Student: The target is the swarming motility protein SwrD from Oscillospiraceae: MIELTQLNGAPFLLNCNLIETIENIPETKISLTTGKYYLVQEERKEIIRKIISYQRMIYKNMICIEGLRPQD
The starting binder is a nanobody, numbered sequentially along its chain: QVQLVESGGGSVQAGGSLRLSCAASGSSISNYYVGWYRQAPGKQRELVAAIAASGRTKYADFVKGRFTISRDNAKNTVYLQMNSLKPEDTAVYYCKALDESYHYYSSDSEYWGQGTQVTVSS

The two are predicted to dock like this:
């Protein structure tokens, strides 16, 4: 989940796994695999940065869960 | 809900100007994001300019500096002032409105006008 901002300034969380395309048309348009889309205030670069940061957190947590298991 | 009618199209010579109008009825467009799109024969529809309810404007790279989008909420109308027109600007121009109170959009939340023809002769 990444936090984004609607055109009216309202924050929301988006499941970034549903993103199909991100287009720069005057506002940033996020098209979902569901056929719906969002218009957001964030630029494409910032959205990509948030996605990468989220994926790193998931990967780190998966490693920590498996690597921190107590020795049985 | 909201109905859009474009006007102001026509034929002009290169270097000329036109002012397109997108008149709305059925609802106030003061809380709407409004964009102008164009479609030339055999091409995909492309964004030209947009204006948010806040008044923020954005333009496609290809029209930057020649076109100006504006909003008059008292007349429930959005304008596109088109200057220094070129033959490649020849297209049908459409306006589209999106209610900014919606969380997300699909094709059934988009309100489109019928379009107005712009023809630029060299």
């Amino acid at each position: 989940m990444i936090e984004l901002t609607q055109l009216n300034g309202a924050p929301f969380l988006l499941n970034c796994n549903l993103i199909e395309t991100i287009e720069n048309i005057p506002e940033t348009k996020i098209s979902l695999t569901t056929g719906k889309y969002y218009l957001v205030q964030e630029e494409r670069k910032e959205i990509i940065r948030k996605i990468i940061s989220y994926q790193r957190m998931i990967y780190k947590n998966m490693i920590c869960i498996e690597g921190l298991r107590p020795q049985d | 809900q909201v109905q859009l009618v474009e006007s102001g199209g026509g034929s002009v010579q290169a270097g000329g100007s036109l002012r397109l109008s997108c008149a709305a009825s059925g609802s106030s467009i003061s809380n709407y994001y409004v964009g102008w799109y164009r479609q030339a024969p055999g091409k995909q529809r492309e964004l030209v300019a947009a204006i948010a309810a806040s008044g923020r404007t954005k333009y496609a790279d290809f029209v930057k500096g020649r076109f100006t989008i504006s909003r008059d909420n008292a007349k429930n109308t959005v304008y596109l002032q088109m200057n220094s027109l070129k033959p490649e600007d020849t297209a049908v121009y459409y306006c589209k409105a999106l209610d900014e109170s919606y969380h997300y959009y699909s094709s059934d939340s988009e309100y489109w006008g019928q379009g107005t023809q712009v023809t630029v002769s060299s």

Tutor: Every structure and outcome we discuss comes from computation rather than from measurement.

Student: The binder's Y105, in CDR3, makes a backbone-to-backbone hydrogen bond with target Y37 and packs against Y37 and L39. Is Y105N likely to make the binder stickier?

Tutor: No, likely less sticky, so the starting design remains the baseline. The variant has no reliable predicted placement on the target. Asparagine could still make the backbone bond, so the loss of the aromatic ring's packing is the probable cause.

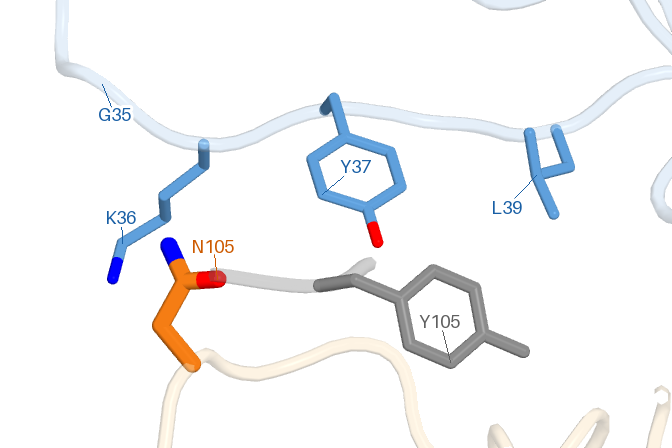
Y105N laid onto the starting design's pose near target G35, K36, Y37 and L39, with the old side chain gray, the new one orange and target residues blue. In every panel, a dashed line is a polar contact in that particular model; the description keeps to bonds found in a majority of the models.

Student: H103, in CDR3, hydrogen-bonds to target Q6 and packs against Q6, F12 and Y38. Does H103L weaken or strengthen binding?

Tutor: It strengthens predicted binding, and H103L enters the baseline. Leucine gives up the hydrogen bond but packs against the same residues. A nonpolar side chain probably suits the aromatic surface of F12 and Y38 better, and it costs less to pull out of water than histidine.

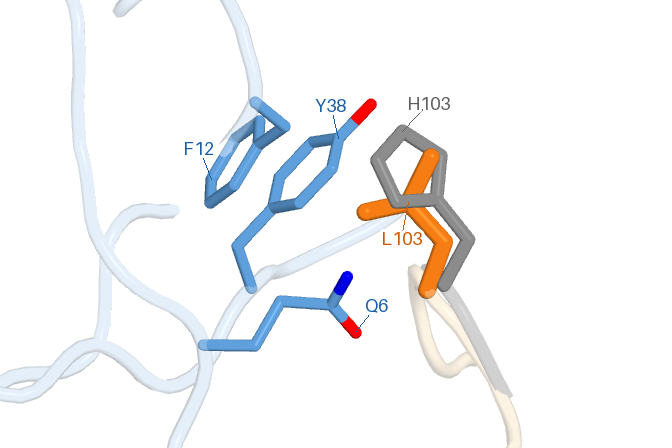
H103L beside target Q6, F12 and Y38.

Student: A52, in CDR2, has no consistent contact with the target. Imagine a version differing from the baseline only by A52T. How would its affinity compare?

Tutor: Predicted affinity is comparable, so we keep alanine. Threonine just grazes target L7 and E27, apparently too lightly to matter.

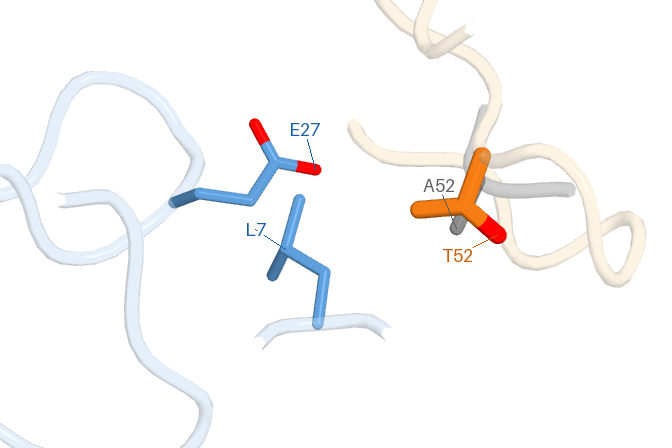
A52T near target L7 and E27.

Student: In this baseline, A50 of CDR2 also lacks a lasting contact. Is A50P likely to make the binder stickier?

Tutor: Yes, likely stickier, and A50P joins H103L in the baseline. Proline only brushes target P26 and E27, while the binder's framework residue L47 loses its packing on target I25. These contacts don't explain the gain. Proline restricts the backbone and might hold CDR2 in a useful shape, but that is conjecture.

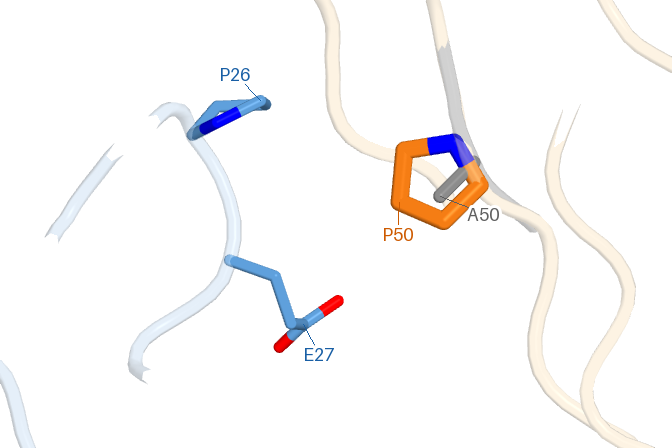
A50P near target P26 and E27.

Student: E100, in CDR3, lightly touches target Q6, L7 and N8. Does E100Q weaken or strengthen binding?

Tutor: Neither; predicted binding is steady, and E100 stays. Glutamine still skims L7 and N8. It keeps glutamate's size while removing the charge, which suggests that the charge contributes little beside these uncharged residues.

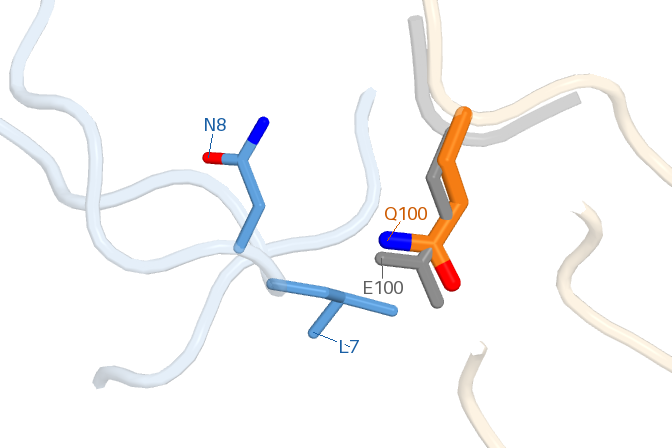
E100Q near target L7 and N8.

Student: Y59, in CDR2, makes only glancing contact with target P26. How would a version differing only by Y59F compare in affinity?

Tutor: It is expected to be roughly unchanged, so the baseline holds. Phenylalanine meets P26 just as lightly. The mutation removes only a hydroxyl, which seems to have no role at the interface.

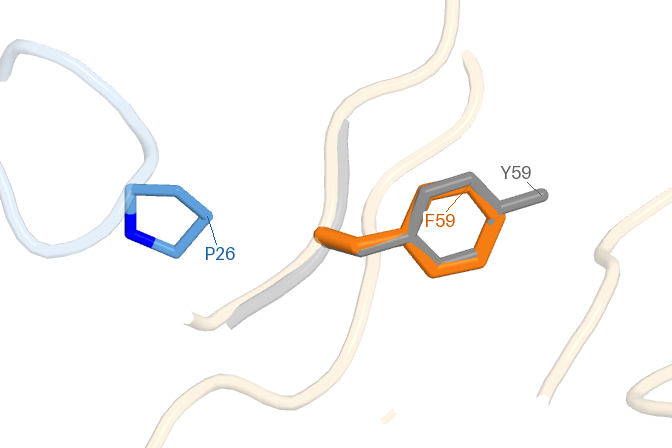
Y59F near target P26.

Student: In the current baseline, the binder's Y105 has its backbone bond with target Y37 and packs on that residue alone. Is Y105W likely to make the binder stickier?

Tutor: Yes, likely stickier, so the baseline now carries A50P, H103L and Y105W. Tryptophan preserves the backbone bond and packs against both Y37 and L39. Its larger ring system probably covers more of this hydrophobic stretch of strand, which also fits the poorer prediction for small, polar asparagine.

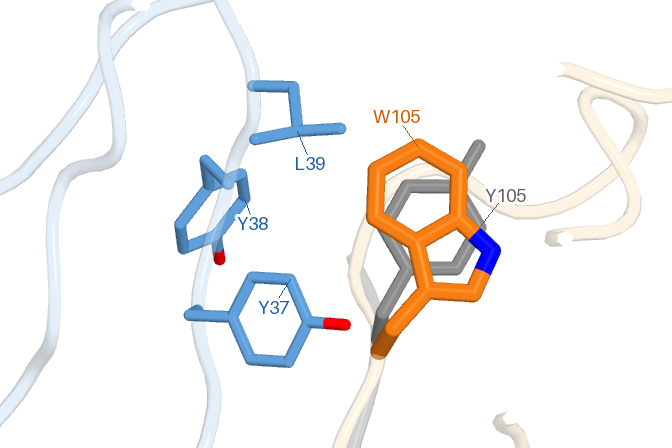
Y105W beside target Y37, Y38 and L39.

Student: With tryptophan in place, the binder's A52 still has no regular partner on the target. Does A52T weaken or strengthen binding in this setting?

Tutor: Neither; the prediction holds level, and alanine stays. This time threonine makes faint contact with target L7 only. In both backgrounds, the extra methyl and hydroxyl appear to find little to engage.

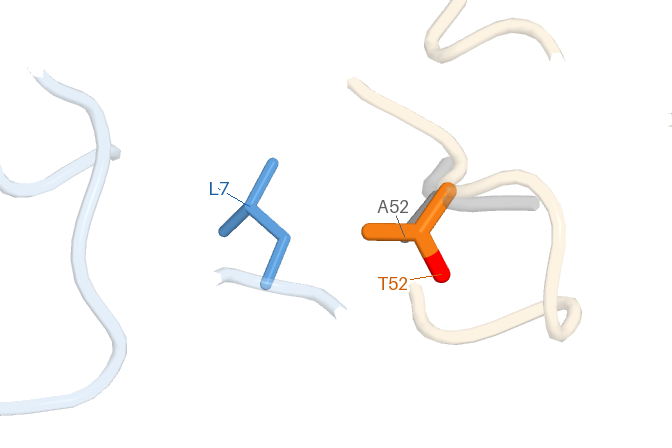
A52T near target L7.

Student: K58, in CDR2, packs against target P26 and forms a salt bridge with target E43. Imagine changing only that residue, with K58Y. How would affinity compare?

Tutor: Predicted affinity is far lower, so we keep lysine. Tyrosine packs against P26 and E27, and the binder gains packing elsewhere, with L47 on target I25 and P50 on target P26. But the salt bridge is gone. With both E27 and E43 nearby, this region probably favors a positive charge, and the added packing does not seem to compensate.

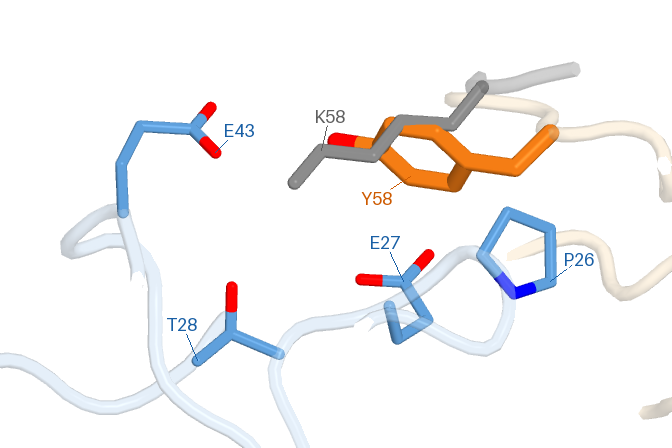
K58Y among target P26, E27, T28 and E43.

Student: Y104, in CDR3, lies against target K36 and Y38. Is Y104T likely to make the binder stickier?

Tutor: No, likely less sticky, and Y104 remains. Threonine hydrogen-bonds to the backbone of target Y37 and still packs on Y38, but no longer on K36. Elsewhere, the binder's S106 picks up packing on K36, and its K58 on target E27. The likely problem is that a short side chain cannot replace a broad ring spanning Y38 and the hydrocarbon part of K36, even with a new hydrogen bond.

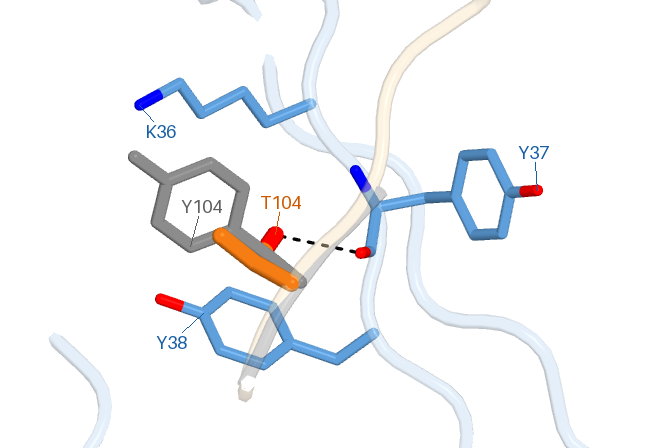
Y104T beside target K36, Y37 and Y38.

Student: The binder's W105 bonds to the backbone of target Y37 and packs on Y37 and L39. Does W105V weaken or strengthen binding?

Tutor: It greatly weakens predicted binding, so tryptophan stays. As with asparagine, no dependable bound arrangement emerges. Valine is hydrophobic and generally comfortable in strands, so those properties alone seem insufficient. Taken together, the variants here suggest a need for a large, flat aromatic side chain.

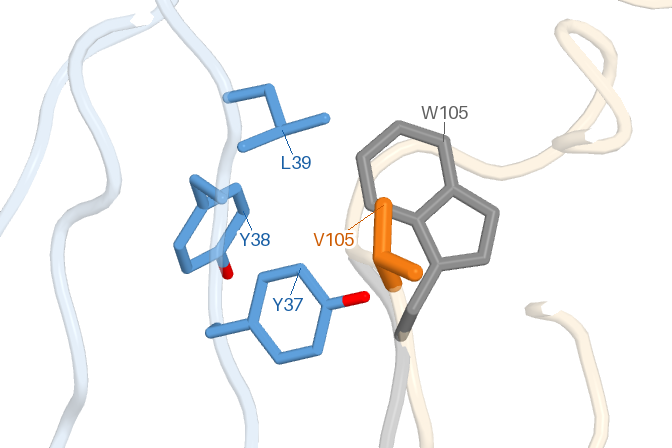
W105V near target Y37, Y38 and L39.

Student: Y102, in CDR3, only grazes target Q6. How would the affinity of a version with just Y102T compare with the baseline's?

Tutor: It is predicted to be comparable, and the mutation is not carried forward. Threonine has the same marginal contact with Q6. Compare Y104T: the same substitution probably costs little here because this ring was hardly resting on the target.

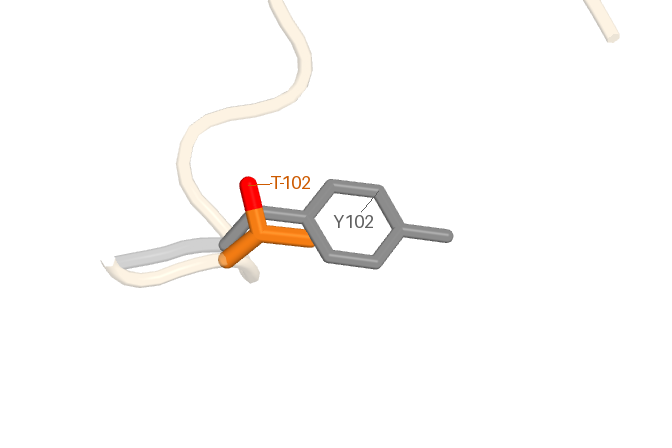
Y102T, with no target residue close enough to be drawn.

Student: S106, in CDR3, brushes target G35 and Y37. Is S106H likely to make the binder stickier?

Tutor: No, likely unchanged, so serine stays. Histidine reaches K36 as well as G35 and Y37, but all these contacts are slight. The position seems to lie at the rim of the interface, where a larger side chain fits without burying much surface.

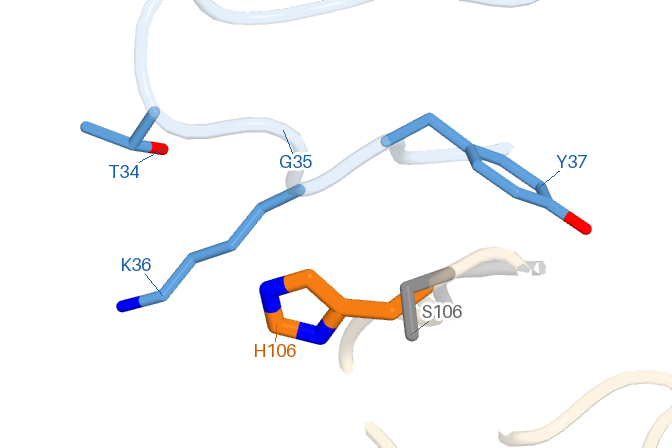
S106H near target T34, G35, K36 and Y37.

Student: E110, in CDR3, hydrogen-bonds to target Y37 and packs against it. Does E110D weaken or strengthen binding?

Tutor: It weakens predicted binding, and we keep glutamate. Aspartate retains both the hydrogen bond and the packing, so the contacts offer no clear explanation. Being one carbon shorter, it may make the same bond with poorer geometry.

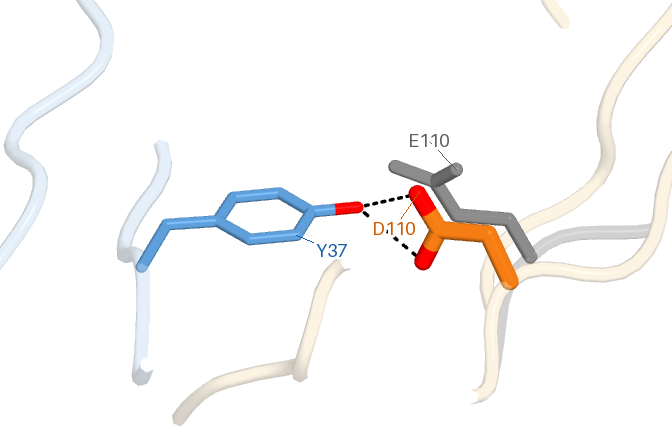
E110D beside target Y37.

Student: Take the binder's Y104 again, packed against target K36 and Y38. Imagine a version differing only by Y104W. How would its affinity compare?

Tutor: Computed affinity is about the same, so tyrosine stays. Tryptophan packs on the same residues. Alongside the threonine result, this suggests that an aromatic ring is useful here, but that tyrosine already covers the available surface.

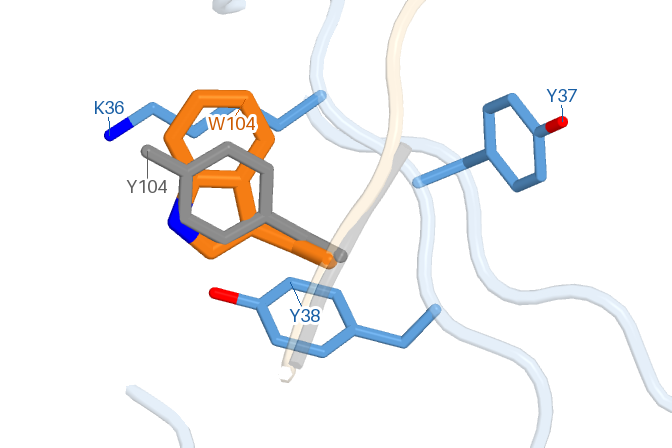
Y104W beside target K36, Y37 and Y38.

Student: The binder's Y59 still only skims target P26. Is Y59F likely to make it stickier now that the baseline includes W105?

Tutor: No, likely unchanged, and Y59 is retained. Phenylalanine keeps the same faint contact, so the hydroxyl again looks dispensable.

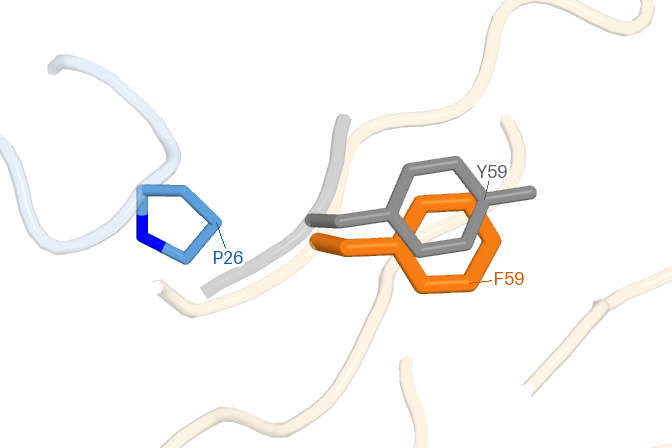
Y59F near target P26.

Student: Which design comes out best overall?

Tutor: The one carrying A50P+H103L+Y105W. It is predicted to bind far better than the starting design, although confidence in its modelled interface is only moderate. Its sequence is: QVQLVESGGGSVQAGGSLRLSCAASGSSISNYYVGWYRQAPGKQRELVAPIAASGRTKYADFVKGRFTISRDNAKNTVYLQMNSLKPEDTAVYYCKALDESYLYWSSDSEYWGQGTQVTVSS

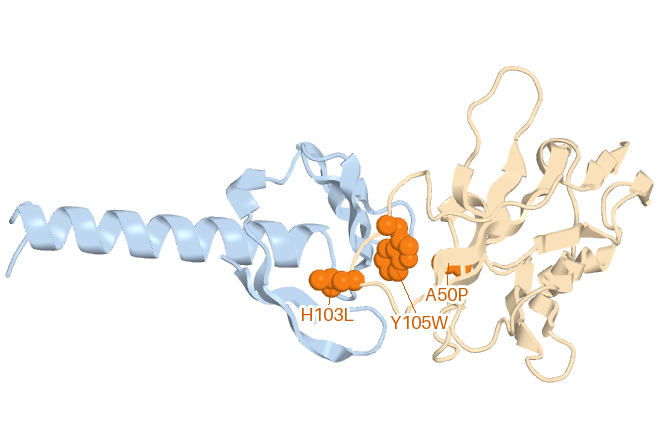
The whole final complex, with the target pale blue, the binder pale orange and the side chains that differ from the start as orange spheres.

Student: What does this target want from a binder?

Tutor: The predictions favor a CDR3 that lies along the target strand from K36 to L39. Binder position 105 makes the backbone bond with Y37 and does best with a large aromatic side chain, tryptophan ahead of tyrosine. Position 104 favors tyrosine or tryptophan against K36 and Y38, and position 103 favors nonpolar leucine over histidine against Q6, F12 and Y38. At 110, glutamate is preferred to aspartate for the bond to Y37.

In CDR2, the predictions favor lysine at 58, paired with target E43, and proline at 50, for reasons that remain uncertain. The final model also has the binder's Y33 packing on target L7, E27 and L39 and hydrogen-bonding to E27, its L47 against P26, and its L98 against Y37. No variant tests those positions.

The mutations at binder positions 52, 59, 100, 102 and 106, which have little contact, make little predicted difference. The changes to avoid, according to the predictions, are replacing the rings at 104 or 105 with small side chains, shortening E110, and trading the K58 salt bridge for extra packing.